User: A tryptophan lies among acidic and hydrophobic side chains on a helical face of my target, a DUF1871 family protein from Sphingomonas. My binder is an antibody Fv, numbered sequentially along each chain.

Target: MIPKLEAIKHLFLHEWDPIGVVEFPEAADEYDSYALRVFTALHSGATEQDIADYLTWLELDHMGLSVSSGRSEAIACKVIEIHASVPSA

Starting Fv: VH: EVQLEQSGAELMKPGASVKISCKATGYTIRRNVIEWIKQRPGHSLEWIGEINLFFNLPYYNEKVKGKVTFTADASSNTAYMQLSSLTSEDSAVYYCARDSGLTDYWGQGTTLTVSS VL: DIELTQSPATLSVTPGDSVSLSCRASQSVRHRLHWYQQKSHESPRLLIKYASRLVSGIPSRFSGSGSGTDFTLSINSVETEDFGVYFCQQDLPMRITFGGGTKLDIK

Backbone model:
């Protein structure tokens, strides 16, 4: 169990959730691969803007949304807050 | 029109290193993800890993850790995969593919033959 | 590691037949199972994503079903252009794996 990674997974499912899967328990892992990529990137110095751009790209290119949710920057900000305050191990 | 053009076939000796290129046209590789896939003759596809150019970070399949290195050059719009310490097990077709949620743009493949 | 087992390994059919190809996962991959077609001397092509979502531009004679560990690709009325190898692929957990493939041959 890696607390920082689990916090990012929780953030993505419960606060980002651009395609609305939180209400379906069978899809609770929908964003886990993206959370892992962001978790890894934080340890290599990814900026808030890098994360926001990635989340927006996922919404448009992977999730098929015709317009962005508008949440990517707020979620990226919270990722940076988690990185600063939640231990990796 | 999106295209991925890979470098040509390579004939290599065991122990050598080789670098395969994957040049994108019709889009920039910056702020994208490029996947690399191996297919040995008569075998299935094997995911090697990816380079995420939002973060400039590679992610490797553990089975190939230490064998491959992913890099990219945004100015030439080209991704690269280097294979080291070649053996006959490395003889395969290697594909690059754009990850766009559809993974519907694959390079034409690069055939690598390693023979003594 | 999540192992994907495809069956049958080879399926010989006549154009116009309807066929079903099986993919079984060693543990649940939920809906994160995708199908590719690879024709001779060509790069793979994505057909179905997330078990059942037909990719834009793929003929409607292709369909996918299943969840968890058991998945099926169906081709209603096979056409001559459909012969080739079909692979399933999963991306759960974070490491991508492919099935061994099913070769669809002309009888």
């Amino acid at each position: 169990m890696i607390p920082k990674l689990e916090a990012i997974k929780h953030l993505f499912l419960h606060e980002w959730d651009p395609i609305g899967v939180v209400e379906f328990p069978e899809a609770a892992d929908e964003y886990d691969s993206y959370a892992l990529r962001v978790f890894t990137a934080l340890h290599s110095g990814a900026t808030e803007q890098d994360i926001a751009d990635y989340l927006t790209w996922l919404e448009l290119d992977h999730m098929g949304l015709s317009v962005s949710s508008g949440r990517s920057e707020a979620i990226a900000c919270k990722v940076i807050e988690i990185h600063a305050s939640v231990p990796s191990a | 029109e999106v295209q991925l053009e890979q470098s040509g076939a390579e004939l290599m000796k065991p122990g050598a290193s080789v670098k395969i290129s994957c040049k994108a046209t019709g889009y920039t590789i910056r702020r994208n993800v490029i996947e690399w896939i191996k297919q040995r003759p008569g075998h299935s596809l094997e995911w090697i890993g990816e380079i995420n150019l939002f973060f400039n970070l590679p992610y490797y399949n553990e089975k190939v850790k230490g064998k491959v290195t992913f890099t990219a050059d945004a100015s030439s719009n080209t991704a690269y995969m280097q294979l080291s310490s070649l053996t006959s097990e490395d003889s395969a077709v290697y594909y690059c593919a754009r990850d766009s949620g559809l993974t519907d743009y694959w390079g034409q493949g690069t055939t690598l033959t390693v023979s003594s | 590691d999540i192992e994907l087992t495809q069956s049958p390994a080879t399926l010989s059919v006549t154009p116009g037949d309807s066929v079903s190809l099986s993919c079984r996962a060693s543990q649940s991959v939920r809906h994160r199972l995708h199908w590719y077609q690879q024709k001779s001397h060509e790069s793979p092509r994505l057909l179905i994503k997330y078990a059942s979502r037909l990719v834009s531009g793929i003929p409607s004679r292709f369909s996918g079903s299943g969840s968890g560990t058991d998945f099926t690709l169906s081709i209603n009325s096979v056409e001559t252009e459909d012969f080739g190898v079909y692979f399933c692929q999963q991306d759960l957990p974070m490491r991508i794996t492919f099935g061994g493939g099913t070769k669809l041959d002309i009888k």

How should I read the results?

Advisor: Every structure and binding effect here is predicted by computation, and none is measured. Each candidate is built on and compared with the incumbent, the best design so far.

User: Heavy-chain Phe54, in CDR-H2, rests against target Asp53, Tyr54 and Trp57. What does Phe54→Met do?

Advisor: It is predicted to weaken binding greatly, and no reliable bound arrangement emerges. A flexible methionine probably cannot match a flat ring against these target aromatics. Phenylalanine stays.

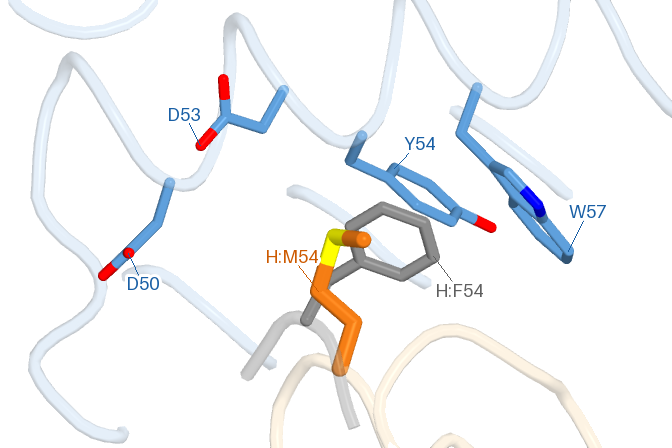
Heavy-chain Phe54→Met near target Asp53, Tyr54 and Trp57, with the old side chain gray, the new one orange and target residues blue. Throughout, dashed lines are the polar contacts of just the one model drawn; a bond that most other predictions lack is treated as absent in the text.

User: Heavy-chain Tyr59 touches target Arg37 and hydrogen-bonds to its backbone, while light-chain Arg32 bonds to target Glu30's backbone. What about Tyr59→Trp with Arg32→Tyr?

Advisor: Predicted binding is about the same, so neither is kept. The tryptophan covers target Leu36, Arg37 and Thr40 without the backbone bond, the tyrosine touches and hydrogen-bonds to Glu30, and heavy-chain Leu57 leaves target Ser44. Gains and losses may cancel.

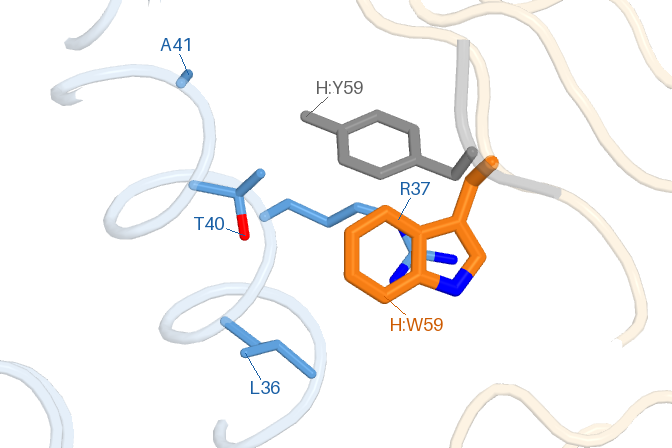
Heavy-chain Tyr59→Trp beside target Leu36, Arg37 and Thr40.

User: And heavy-chain Tyr59→Glu, replacing that ring beside target Arg37?

Advisor: It is expected to make little difference, and the incumbent stands. Glutamate finds no lasting partner despite the nearby arginine, and heavy-chain Leu57 again leaves target Ser44. The tyrosine's contacts seem dispensable here.

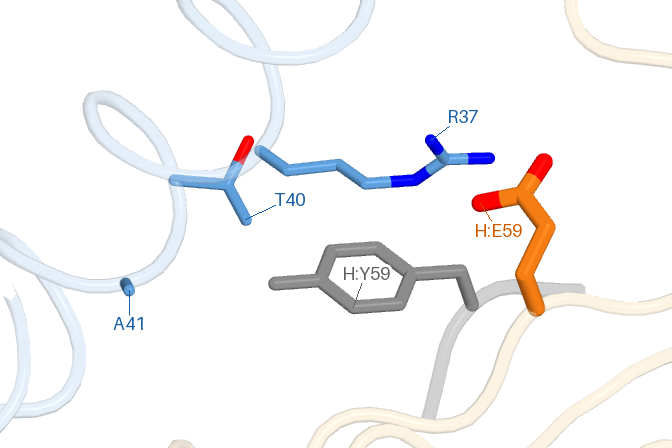
Heavy-chain Tyr59→Glu near target Arg37, Thr40 and Ala41.

User: What about heavy-chain Phe54→Tyr, adding a hydroxyl to the ring against target Asp53, Tyr54 and Trp57?

Advisor: That is expected to hurt badly, so it is dropped. Tyrosine keeps the same neighbours, and heavy-chain Arg31 merely loses some packing with target Asp53, which hardly explains the result. Burying the hydroxyl may be costly.

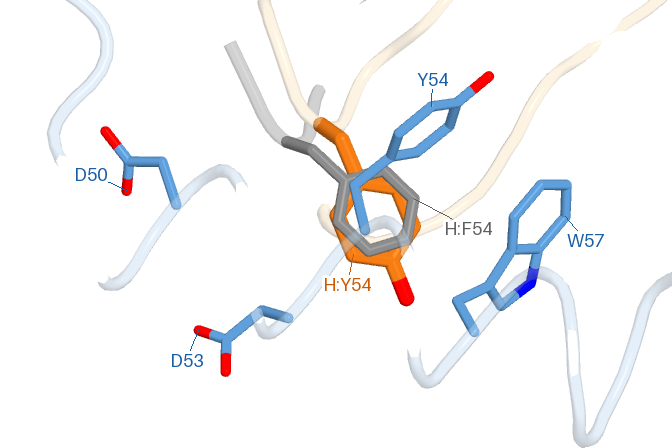
Heavy-chain Phe54→Tyr beside target Asp53, Tyr54 and Trp57.

User: Heavy-chain Arg31, in CDR-H1, forms salt bridges with target Asp50 and Asp53. How does Arg31→His fare?

Advisor: Binding is predicted to stay roughly level, and arginine remains. Histidine only grazes target Asp53 and Trp57. The lost bridges apparently contribute little, perhaps because water competes for those charges.

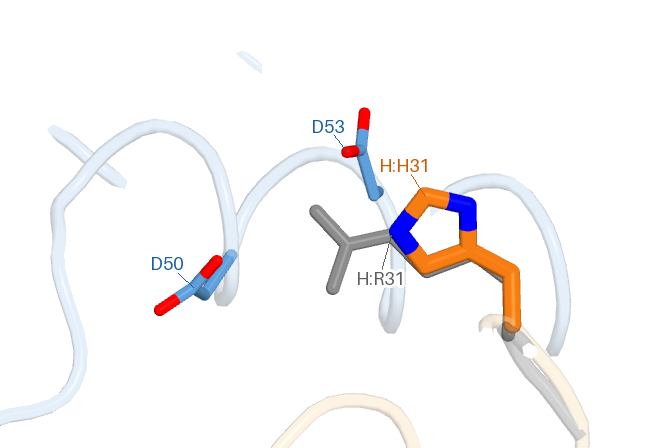
Heavy-chain Arg31→His near target Asp50 and Asp53.

User: Heavy-chain Glu50 forms a salt bridge with target Arg37, and heavy-chain Leu57 touches target Thr40, Ala41 and Ser44. What of Glu50→Gln with Leu57→Pro?

Advisor: The pair is predicted to weaken binding sharply and is discarded. The complex becomes too uncertain to read. Glutamine removes a charge and proline may distort CDR-H2, but their effects cannot be separated.

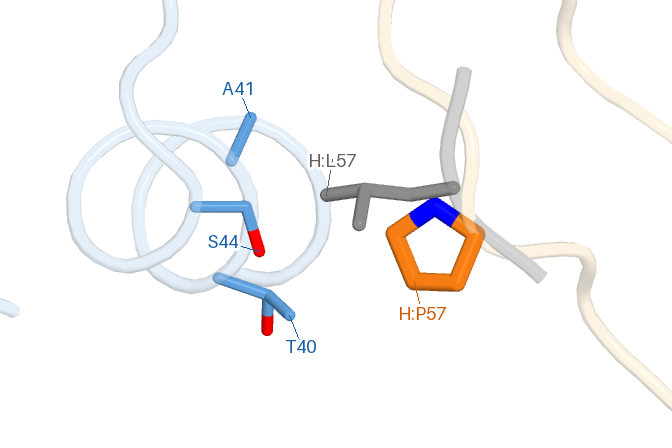
Heavy-chain Leu57→Pro near target Thr40, Ala41 and Ser44.

User: Heavy-chain Phe55 sits against target Ala41, Ala46, Asp50, Ile51 and Tyr54. What if Phe55→Leu accompanies light-chain Arg32→His, at the contact with target Glu30's backbone?

Advisor: Together they are predicted to strengthen binding, making this candidate the incumbent. Leucine keeps target Ala41, Ile51 and Tyr54 but trades Ala46 and Asp50 for Arg37 and Val38. Histidine lies against Glu30 and hydrogen-bonds to it.

Nearby, heavy-chain Asn52 meets target Tyr54. Heavy-chain Leu57 and light-chain Met94 gain target Arg37, while Leu57 leaves Ala41 and Ser44, and heavy-chain Tyr59 draws back from Arg37. A branched side chain may fit better between the helices, though neither replacement can take sole credit.

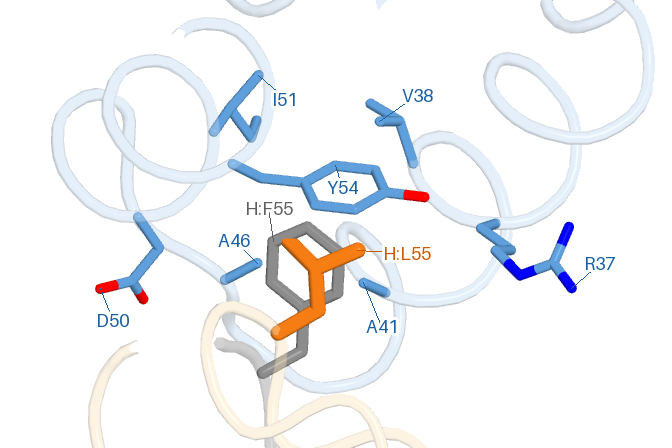
Heavy-chain Phe55→Leu among target Arg37, Val38, Ala41, Ile51 and Tyr54.

User: Heavy-chain Leu55 now touches target Arg37, Val38, Ala41, Ile51 and Tyr54. What does Leu55→Ser do?

Advisor: A large loss of binding is predicted, with no dependable placement on the target. Small, polar serine probably leaves this mostly hydrophobic pocket unfilled. Leucine stays.

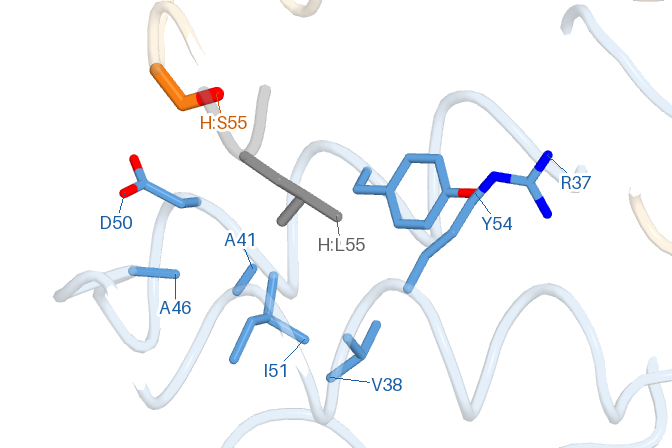
Heavy-chain Leu55→Ser laid onto the earlier design's pose, near target Val38, Ala41, Ile51 and Tyr54.

User: And heavy-chain Leu55→Glu, in the same pocket?

Advisor: This is also expected to hurt severely and is set aside. Its position on the target is unresolved. A carboxylate would likely be buried among nonpolar groups, close to target Asp50's like charge.

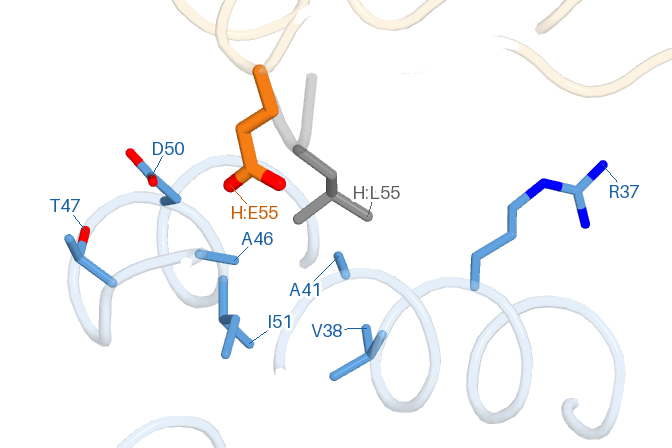
Heavy-chain Leu55→Glu laid onto the earlier design's pose, near target Ala41, Asp50 and Ile51.

User: What about heavy-chain Leu55→Tyr there?

Advisor: Tyrosine is predicted to weaken binding greatly, again without a trustworthy complex, so the incumbent holds. Phenylalanine fits in the starting design, which suggests that the hydroxyl's added length or polarity matters more than the ring itself.

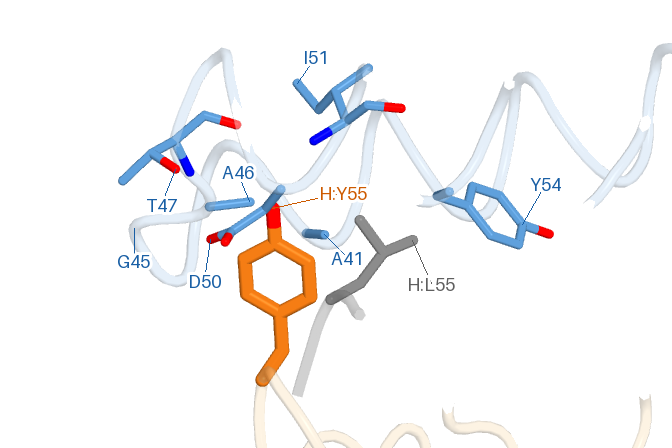
Heavy-chain Leu55→Tyr laid onto the earlier design's pose, near target Ala46, Asp50, Ile51 and Tyr54.

User: Heavy-chain Val33, in CDR-H1, leans on target Trp57. How does Val33→Pro do?

Advisor: It is expected to hurt a great deal, and valine is retained. No clear binding arrangement appears. Proline lacks a backbone NH and restricts the chain, so it may disturb the support for the tryptophan.

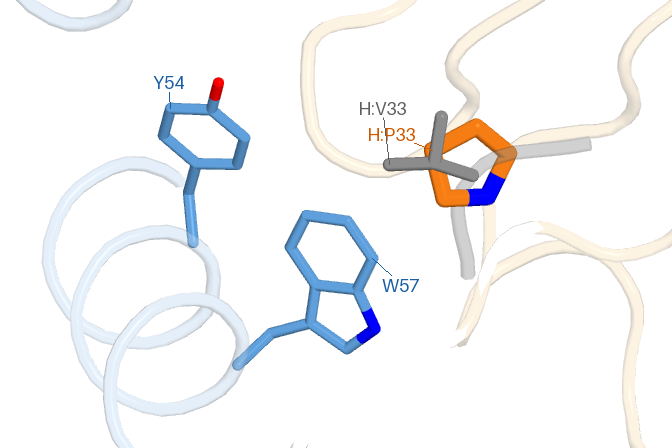
Heavy-chain Val33→Pro near target Tyr54 and Trp57.

User: Light-chain His32, in CDR-L1, touches and hydrogen-bonds to target Glu30. What about His32→Tyr?

Advisor: The replacement is predicted to weaken binding, so histidine stays. Tyrosine only brushes target Ile19, Glu30, His62 and Met63. Light-chain Lys49 and Arg53 lose their bonds to the backbones of target His62 and Met63, while light-chain Met94 trades target Leu36 for Tyr34 and His62.

The larger ring may shift the light chain. Tyrosine does bond to Glu30 in the earlier paired candidate, so its fit seems to depend on context.

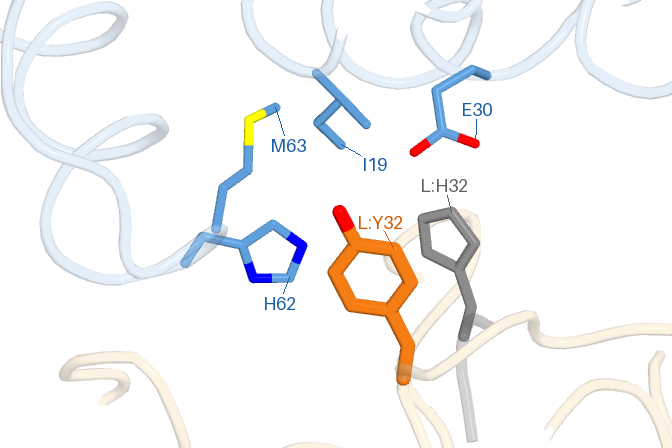
Light-chain His32→Tyr near target Ile19, Glu30, His62 and Met63.

User: Heavy-chain Tyr27 has no persistent target contact, and light-chain Lys49, in the framework, bonds to target His62's backbone. What happens with Tyr27→Asn and Lys49→Tyr?

Advisor: Predicted binding falls steeply, and both are dropped. There is no credible complex to inspect. Losing lysine's bond could matter, as could losing the tyrosine's support of CDR-H1, and this candidate cannot distinguish them.

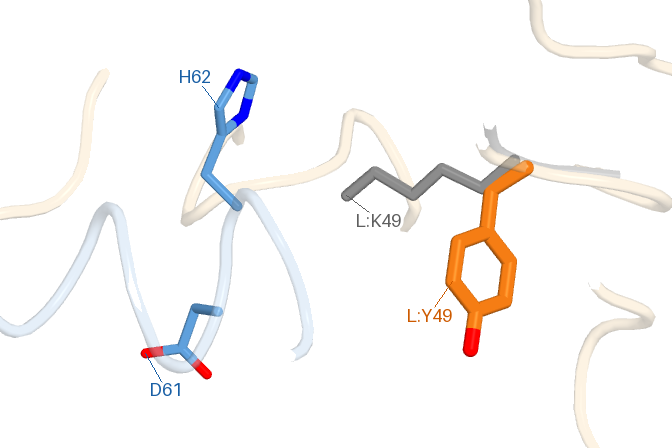
Light-chain Lys49→Tyr laid onto the earlier design's pose, near target Asp61 and His62.

User: Heavy-chain Tyr59 now just skims target Arg37, and light-chain Met94, in CDR-L3, touches target Ser33, Leu36 and Arg37. How about Tyr59→Trp with Met94→Ile?

Advisor: This combination is expected to help, and both carry forward. Tryptophan covers target Leu36 and Thr40, while isoleucine keeps only Arg37. The broad ring may take over surface that methionine vacates. Neither is isolated, and the same tryptophan brings no predicted gain in its earlier pairing.

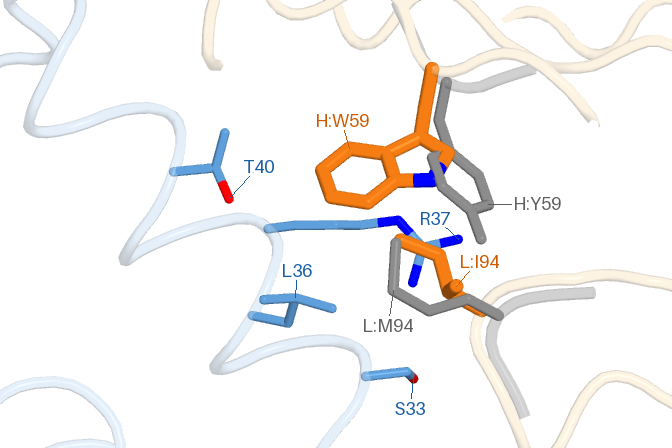
Light-chain Met94→Ile and heavy-chain Tyr59→Trp beside target Ser33, Leu36, Arg37 and Thr40.

User: Heavy-chain Asp99, in CDR-H3, hydrogen-bonds to target His62. What does Asp99→Glu do?

Advisor: It is predicted to strengthen binding and joins the incumbent. Glutamate keeps the bond, light-chain Lys49 gains another to His62, and heavy-chain Asn32 now touches and hydrogen-bonds to target Trp57. Heavy-chain Arg31 loses packing with target Asp53, and heavy-chain Gly101 loses a backbone-to-backbone bond with target Asp61. The extra methylene may give neighbouring residues room to settle.

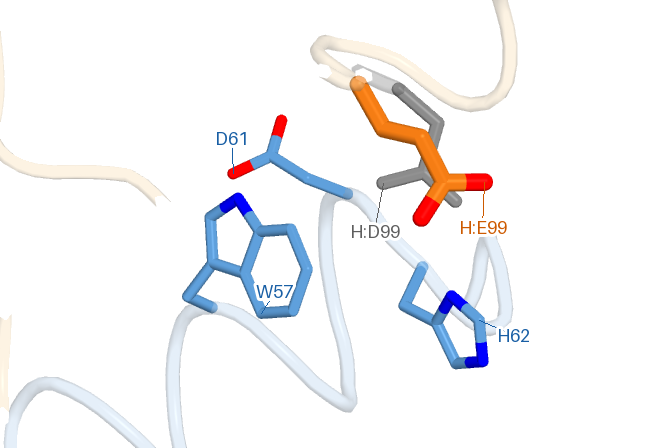
Heavy-chain Asp99→Glu near target Trp57, Asp61 and His62.

User: Which design is best overall?

Advisor: That last candidate, carrying heavy-chain Phe55→Leu, Tyr59→Trp and Asp99→Glu with light-chain Arg32→His and Met94→Ile. It is predicted to bind far better than the start, with a confidently modelled interface.

Final Fv: VH: EVQLEQSGAELMKPGASVKISCKATGYTIRRNVIEWIKQRPGHSLEWIGEINLFLNLPWYNEKVKGKVTFTADASSNTAYMQLSSLTSEDSAVYYCARESGLTDYWGQGTTLTVSS VL: DIELTQSPATLSVTPGDSVSLSCRASQSVRHHLHWYQQKSHESPRLLIKYASRLVSGIPSRFSGSGSGTDFTLSINSVETEDFGVYFCQQDLPIRITFGGGTKLDIK

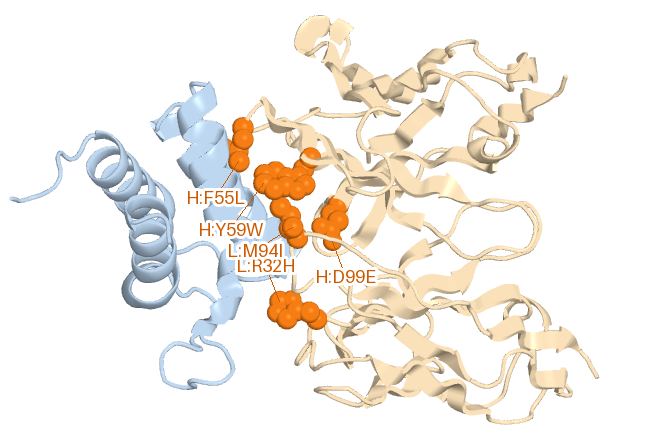
The final complex, with the target pale blue, the binder pale orange and side chains that differ from the start as orange spheres.

User: What does this target want from a binder?

Advisor: The predictions favor a closely fitted hydrophobic centre: heavy-chain Phe54 against target Tyr54 and Trp57, heavy-chain Val33 beside Trp57, and heavy-chain Leu55 in the pocket around target Val38, Ala41 and Ile51. Heavy-chain Trp59 with light-chain Ile94 extends this over target Leu36, Arg37 and Thr40.

Around it, they favor polar partners of suitable reach: heavy-chain Glu99 for target His62 and light-chain His32 for target Glu30. Heavy-chain Glu50 and light-chain Lys49 look worth keeping, though each is replaced only within a pair. Heavy-chain Arg31's salt bridges appear optional.

They disfavor methionine or tyrosine at heavy-chain 54, serine, glutamate or tyrosine at heavy-chain 55, proline at heavy-chain 33, and tyrosine in place of light-chain His32.